A histidine at the end of a strand, just before a tight glycine-lysine turn, is the most distinctive residue of this site on the bacterial acyl-coenzyme A thioesterase THEM4. Beside it, a sheet exposes hydrophobic side chains among charged ones. All structures and outcomes here are model predictions, untested by experiment.

Target: MKMGDKLKDDGYCFVCGKSNPYGLGLEFKQTDHGVTASFCADRRFQGYKGIVHGGIIAALLDEASVKALLLRGIKAVTAEINLRFKNPLSVNEEAIVNADIVQSHGKLHVIRAEIVNSGSKVIAHSMAKLFRYDE

Starting 92-residue minibinder: GVELTPEEKAVFEELYAYLRRKAPEYPNVRAFLEKDPESELGEVLLRFYDGKTGKEYPEEEQELFLSLAADFSFERENDIFFPALKRLRREQ

Here is the predicted structure of the unmutated complex.
């Protein structure tokens, strides 16, 4: 069974799924070398009171990294993601997630991503290793 | 070849040291480091990491070297390795 036969998007991704009414609903736009999306996480996504959960931050970085490839027709899975949390993101604070393809070779794609707030303060950043899979 | 700035030369030398530390774990890294010592380090690394000139290496080895460079780059914060590689590719 090929990986592509197992991996289906049904629209319920909690980051960008258009069919998931409880998700963040991010809409990624393609950039010259990656993707960008604006978002604003409400209280449903908090960890400590008023602060967006670090796991949500990680999911946003991962999804942006996947989308940087997917919007270019490359289907890949995340094998590894390294992240650093720099500053807290407040609930209801507007932010942007950006991801850029750094370098690719063979099936491996290295993606750098970051989340910044409206004041250009870095909330978190990551380096992800994604592997293209055959369908 | 293309001239490296002092900062670029320093980061490429750091990557070389990083790869030397990984060599005991990875035989193909060791083999790479034992290649012609007369080659300019910047030209060797650029040729290998640019993705277009790595044809002479098996795909799995090319992926390993990129993976190690990603680890190295992330560990350094304020990394200039991949920006330097991008600049050097533009000047070829």
């Amino acid at each position: 069974m090929k990986m592509g036969d197992k991996l289906k998007d049904d629209g319920y991704c909690f980051v960008c799924g258009k069919s998931n009414p409880y998700g963040l609903g991010l809409e990624f736009k393609q950039t010259d070398h990656g993707v960008t999306a604006s978002f604003c996480a409400d209280r449903r996504f908090q960890g400590y009171k008023g602060i967006v959960h670090g796991g949500i931050i990680a999911a946003l970085l991962d999804e942006a990294s996947v989308k940087a490839l997917l919007l270019r027709g490359i289907k890949a899975v995340t094998a590894e993601i390294n992240l650093r949390f720099k500053n807290p993101l407040s609930v209801n604070e507007e932010a942007i997630v950006n991801a850029d393809i750094v370098q690719s070779h063979g099936k491996l794609h290295v993606i750098r991503a970051e989340i910044v707030n409206s004041g250009s303060k870095v909330i978190a950043h990551s380096m992800a290793k994604l592997f293209r899979y055959d369908e | 070849g293309v001239e490296l700035t002092p900062e670029e030369k320093a980061v490429f030398e750091e990557l070389y040291a990083y790869l030397r530390r990984k060599a005991p774990e990875y035989p193909n890294v060791r083999a790479f480091l034992e290649k012609d010592p007369e080659s300019e380090l910047g030209e060797v690394l650029l040729r290998f990491y640019d993705g277009k000139t790595g044809k002479e290496y098996p795909e799995e080895e090319q992926e390993l070297f990129l993976s190690l460079a990603a680890d190295f780059s992330f560990e350094r914060e304020n990394d200039i390795f991949f920006p330097a590689l991008k600049r050097l590719r533009r000047e070829q």

That histidine is the target's His105. The binder's second helix lies across the sheet, with Leu66 against target Gln103, Ser104, His105, Leu108 and Val110, and Phe74 near target Arg84 and Met127.

## Variant 1: positions 45 and 73

Leu45Val + Ser73Met scores above the starting design. Position 73, in the second helix, trades a hydrogen bond to target Arg112 for contact with target Val102, a natural partner for methionine. Val45, in the second strand, now reaches target Gln103, as does the backbone of binder Leu46. The pose shifts too, so neither mutation can claim the gain alone. This becomes the working design.

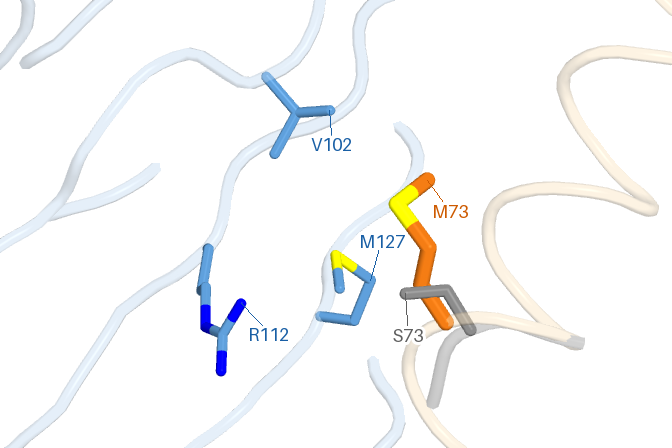
Ser73Met near target Val102, Arg112 and Met127, with the old side chain gray, the new one orange and target residues blue. These views use one predicted model apiece and draw its polar contacts as dashes; the discussion ignores those that don't recur across predictions.

## Variant 2: positions 74 and 89

Phe74Leu + Arg89Ile is a much poorer predicted binder. Phe74 touches target Asn82, Leu83, Arg84, His125, Ser126 and Met127, whereas leucine keeps only Asn82, Arg84 and Met127, suggesting it underfills the patch. In the third helix, Ile89 cannot make arginine's hydrogen bond to the target Ile101 backbone.

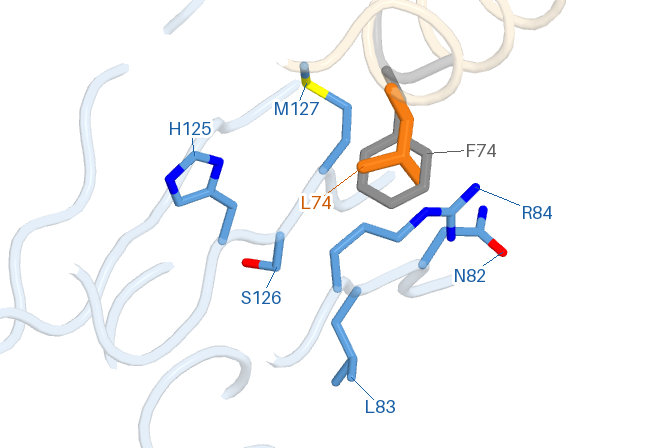
Phe74Leu beside target Asn82, Leu83, Arg84 and Met127.

## Variant 3: positions 66, 74 and 85

With Leu66Val + Phe74Leu + Leu85Phe, the modelled interface deteriorates sharply. The binder cannot be placed reliably, so there are no new contacts to read. Shrinking two hydrophobic side chains while enlarging the one facing target Val102 may spoil the fit.

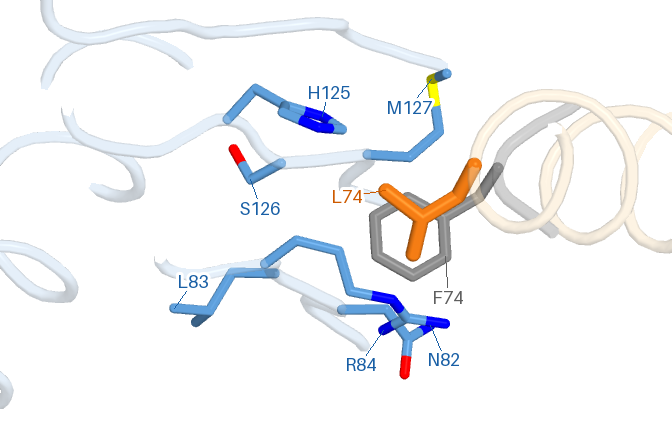
Phe74Leu with target Asn82, Arg84, His125 and Met127.

## Variant 4: positions 36 and 71

Asp36Ser + Asp71Asn scores below the working design. Loop residue 36 loses its hydrogen bond to target His105. In the second helix, Asn71 removes a like-charge pairing with target Glu80 but reduces the salt bridge with target Lys129 to a hydrogen bond. The lost attractions may outweigh the relief.

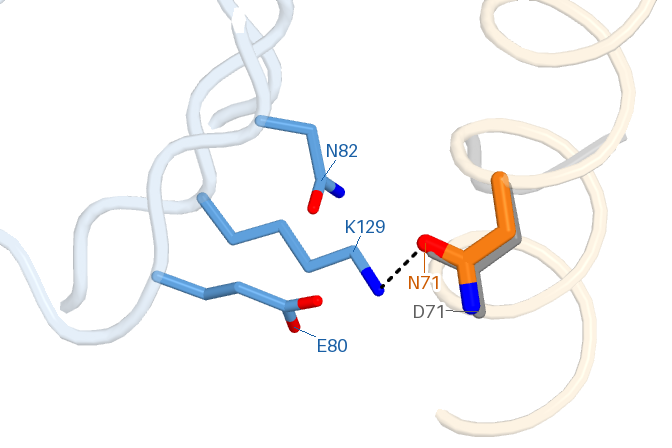
Asp71Asn near target Glu80, Asn82 and Lys129.

## Variant 5: positions 47, 69 and 81

Arg47His + Ala69Leu + Phe81Ile is predicted to be beneficial. Arg47, in the second strand, only grazes target His105, while histidine rests against it and the binder's Leu46 backbone gains a hydrogen bond there. Positions 69 and 81 make no lasting target contact, though they could adjust the binder's own packing. All three are carried forward.

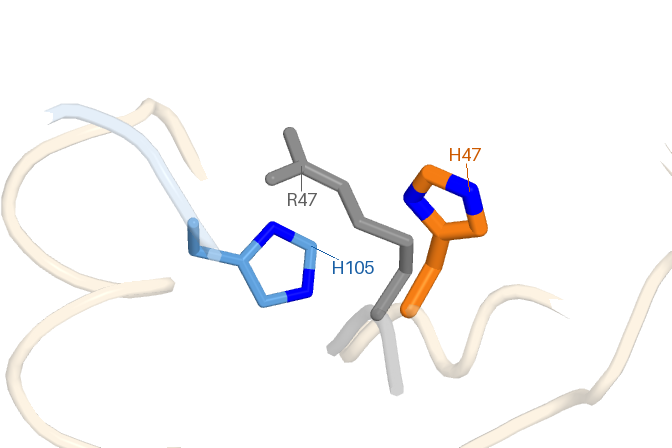
Arg47His next to target His105.

## Variant 6: positions 66 and 91

Predicted affinity is lower for Leu66Val + Glu91Val. The shorter Val66 no longer reaches target Ser104 or Val110, and binder residues 46 and 47 lose target His105. Position 91 stays off the interface, but its share in the decline is unknown.

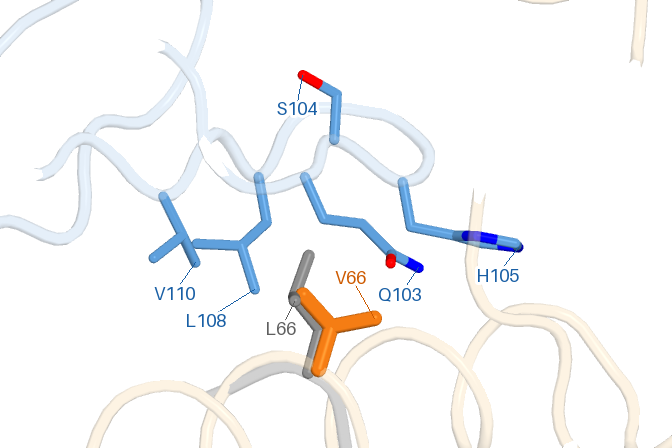
Leu66Val among target Gln103, Ser104, His105, Leu108 and Val110.

## Variant 7: positions 10, 41 and 47

Ala10Arg + Leu41Pro + His47Arg is predicted to be neutral. Loop residue 41 gives up target Ile101, which binder Phe82 picks up, and Arg47 hydrogen-bonds to target His105 instead of leaning on it. These exchanges may balance. Position 10 does not engage the target.

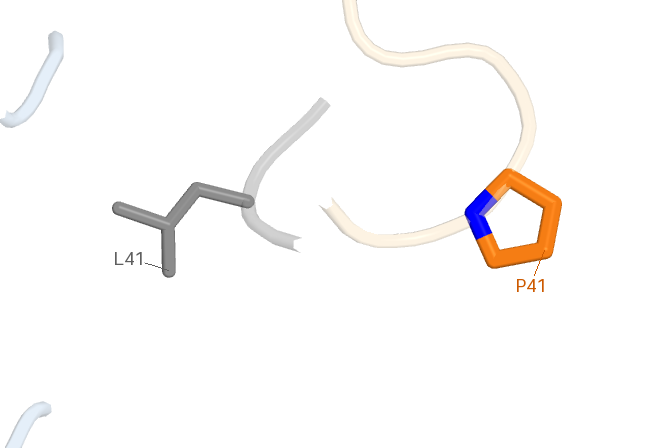
Leu41Pro, with the old binder laid onto the new pose and no target residue close enough to draw.

## Variant 8: positions 46, 59 and 73

Leu46Phe + Glu59Tyr + Met73Leu is a poorer predicted binder. Phe46 keeps the backbone hydrogen bond to target Gln103 but not the one to His105. Leu73 retains target Met127 and loses Val102, perhaps lacking methionine's reach. Tyr59, in the second helix, adds contact with target His105, but binder Glu63 loses both that residue and its bond to the Lys107 backbone.

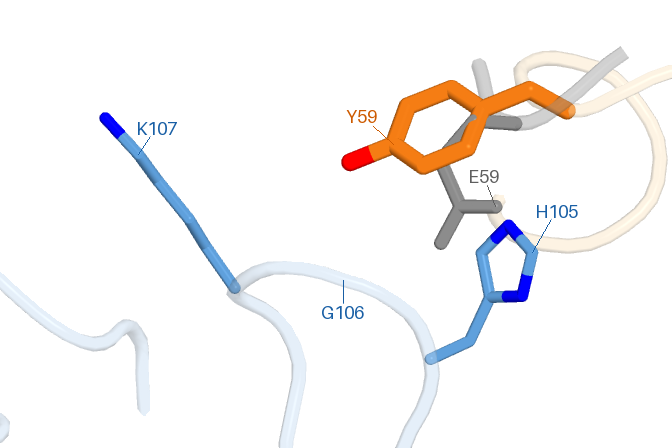
Glu59Tyr by target His105, Gly106 and Lys107.

## Variant 9: positions 47 and 82

The modelled interface deteriorates with His47Arg + Phe82Glu. Binder Phe82, in the third helix, covers target Asp100, Val102 and Arg112; glutamate forms a salt bridge with Arg112 but abandons the other two. Arg47 still engages target His105 and was tolerated in variant 7, so the lost ring is the likelier cause. A salt bridge need not repay lost hydrophobic contact.

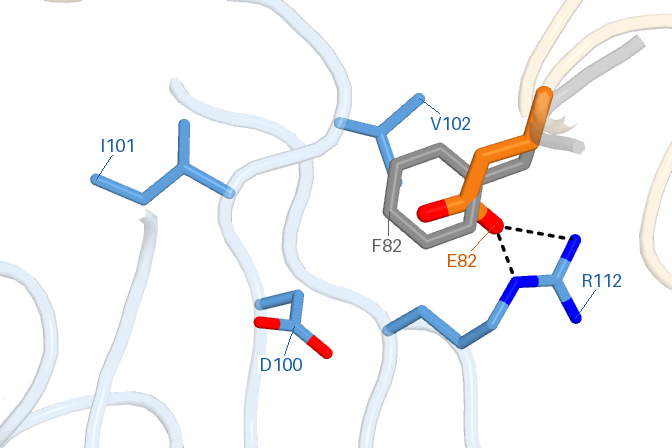
Phe82Glu near target Asp100, Ile101, Val102 and Arg112.

## Variant 10: positions 42 and 59

Gly42Arg + Glu59Ala scores level with the working design. Ala59 drops glutamate's contact and hydrogen bond with target Gly106, suggesting that this edge interaction is dispensable. Loop position 42 loses only a glancing touch on target His33.

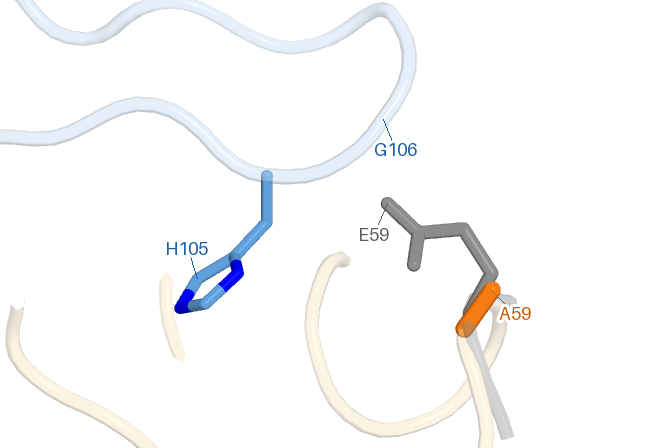
Glu59Ala beside target His105 and Gly106.

## Variant 11: positions 38 and 47

Predicted affinity is essentially unchanged by Glu38Ser + His47Val. Loop position 38 is off the interface either way. Binder residues 46 and 47 both let go of target His105, while Val45 regains target Gln103. Histidine at 47 therefore looks optional, a caution against crediting it for variant 5.

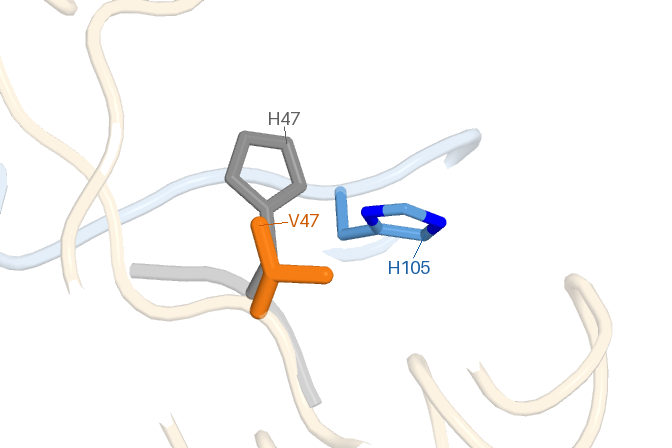
His47Val next to target His105.

## Variant 12: positions 46 and 66

Leu46Phe + Leu66Val is predicted to be neutral. Val66 keeps only target Gln103 and Leu108, and Phe46 loses its backbone bond to target His105 but adds packing against Gln103. That may compensate, although the contacts do not clearly explain why this pair is tolerated when variants 6 and 8 score lower.

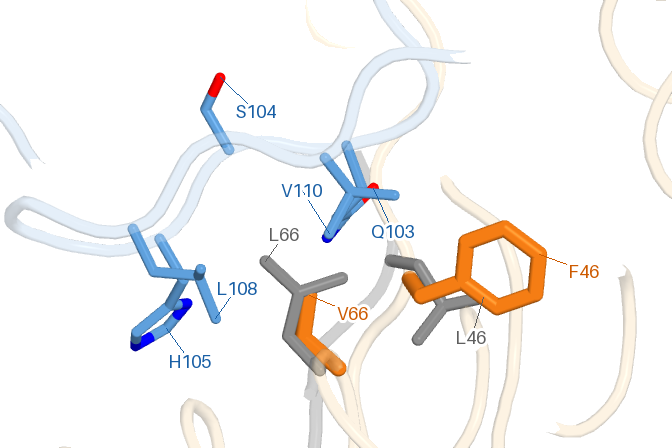
Leu66Val and Leu46Phe around target Gln103, His105, Leu108 and Val110.

## Variant 13: positions 70, 74 and 89

Ala70Ser + Phe74Arg + Arg89Gln scores far below the working design. Ser70, in the second helix, still meets target Val110. Arg74 keeps the backbone bond to target Arg84 but packs only against Asn82, and a positive charge probably suits this partly hydrophobic, arginine-flanked patch poorly. Gln89 exchanges hydrogen bonds to target Val102 and Gln103 for contact with His33.

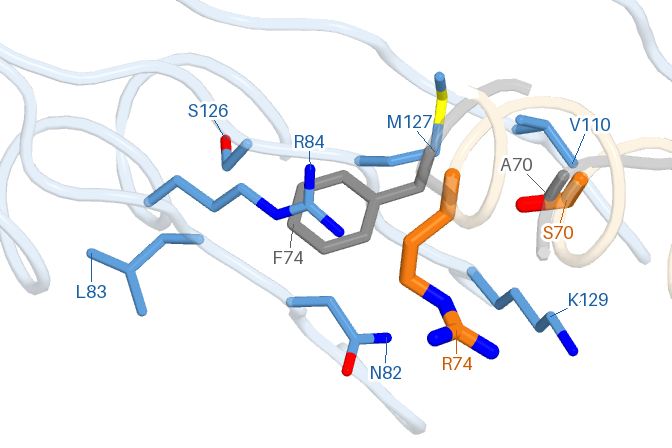
Phe74Arg and Ala70Ser near target Asn82, Arg84, Val110 and Met127.

## Variant 14: positions 59, 89 and 91

Glu59Met + Arg89Lys + Glu91Tyr is predicted to be deleterious. Lys89 keeps the charge and touches target His33, yet loses the hydrogen bonds to Val102 and Gln103, hinting that arginine's forked, multi-donor tip matters. Met59 lies against target His105 and Gly106 without glutamate's hydrogen bond, and Tyr91 stays clear of the target.

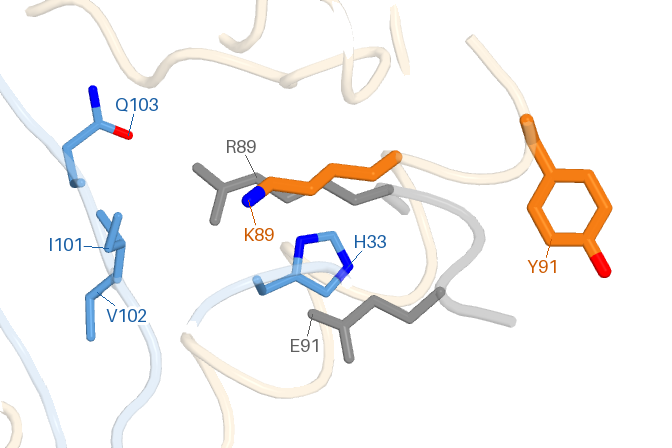
Arg89Lys and Glu91Tyr with target His33, Ile101, Val102 and Gln103.

## Variant 15: positions 35 and 41

The modelled interface improves with Lys35Val + Leu41Ile. Residue 41 moves from target Ile101 to His33. Elsewhere on the binder, Val44 gains a backbone hydrogen bond to target Gln103, Leu46 settles against that glutamine, and Arg89 bonds to the target Ile101 backbone. Val35 makes no target contact, though its preference for strands might steady the binder's first strand. The pair joins the working design.

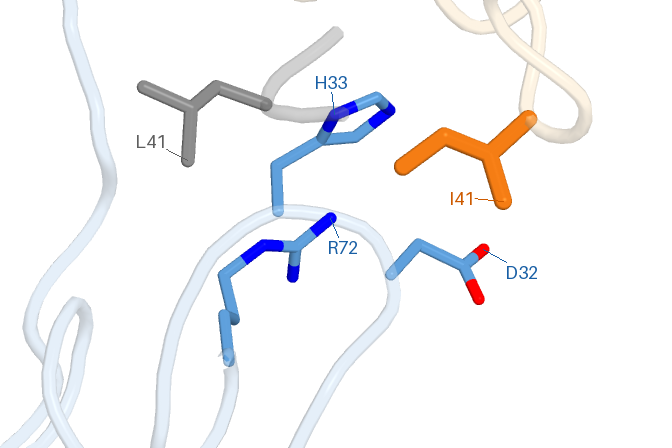
Leu41Ile near target Asp32, His33 and Arg72, with the old binder laid onto the new pose.

## Variant 16: positions 16, 43 and 85

Tyr16Ala + Glu43Pro + Leu85Ile leaves predicted affinity about the same. Position 16 is off the interface, and Pro43 and Ile85 merely brush target His33 and Val102, respectively. Binder residues 44 and 46 lose their backbone bonds to target Gln103, and Arg89 its bond to Val102. The contacts do not explain why this costs so little.

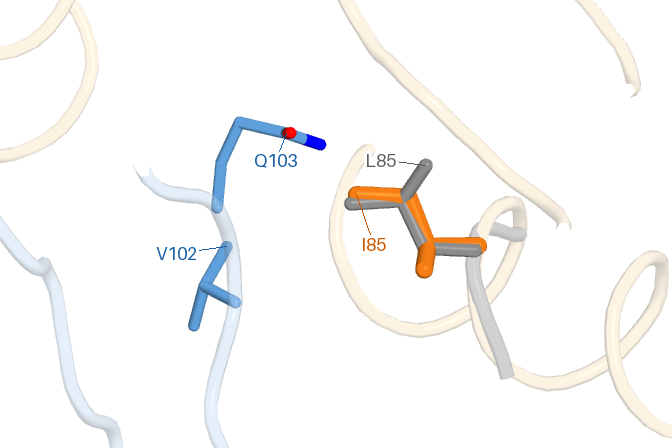
Leu85Ile near target Val102 and Gln103.

## Variant 17: positions 61 and 85

Glu61Ile + Leu85Ile scores on a par with the working design. Ile85, in the third helix, sits more firmly against target Gln103 than leucine does, while position 61 makes no steady contact. Such a peripheral gain seems too small to matter.

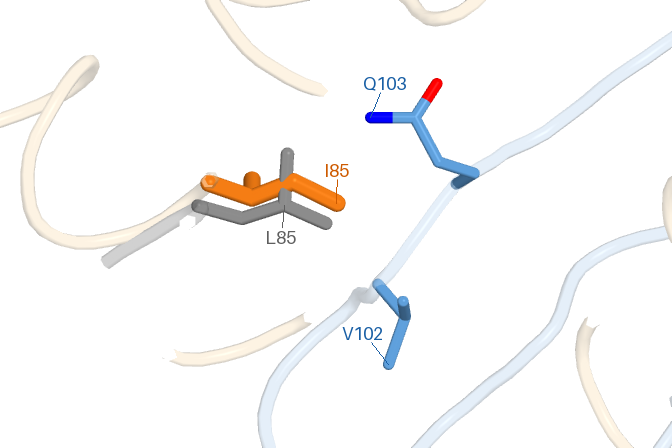
Leu85Ile beside target Val102 and Gln103.

## What the target wants

The best design is variant 15, a far better predicted binder than the start, with a confidently modelled interface. It carries Lys35Val + Leu41Ile + Leu45Val + Arg47His + Ala69Leu + Ser73Met + Phe81Ile.

Final sequence: GVELTPEEKAVFEELYAYLRRKAPEYPNVRAFLEVDPESEIGEVVLHFYDGKTGKEYPEEEQELFLSLLADFMFERENDIIFPALKRLRREQ

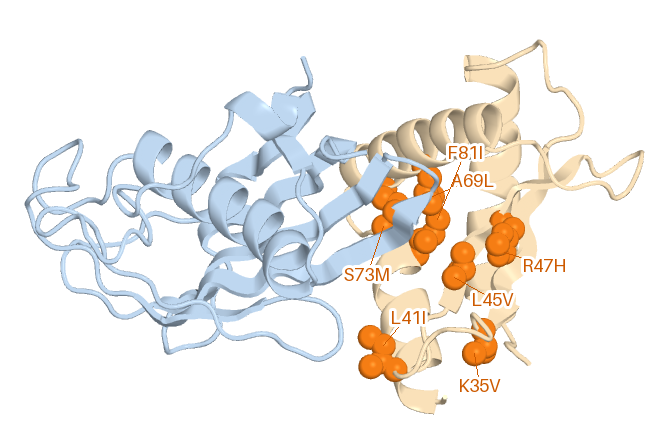
The final complex, with the target pale blue, the binder pale orange and side chains that differ from the start as orange spheres.

The predictions favor broad hydrophobic cover of the target sheet: binder Phe74 across target Asn82, Arg84 and Met127, with Met73 and Phe82 around target Val102. Leucine is the safer choice at binder 66, over target Leu108 and Val110, although valine is tolerated once. Among polar contacts, they favor binder Arg89 bonding to the target backbone at Ile101 and Val102, and Asp71 paired with target Lys129. The binder's second strand runs along target Gln103 and His105, but individual bonds there appear negotiable, as does the side chain at 47.

Avoid shrinking or charging binder Phe74, putting an acid at 82, or replacing Arg89. Alanine is tolerated at 59, while both variants with a larger hydrophobic residue there score lower. Since every variant combines mutations, these preferences remain inferences.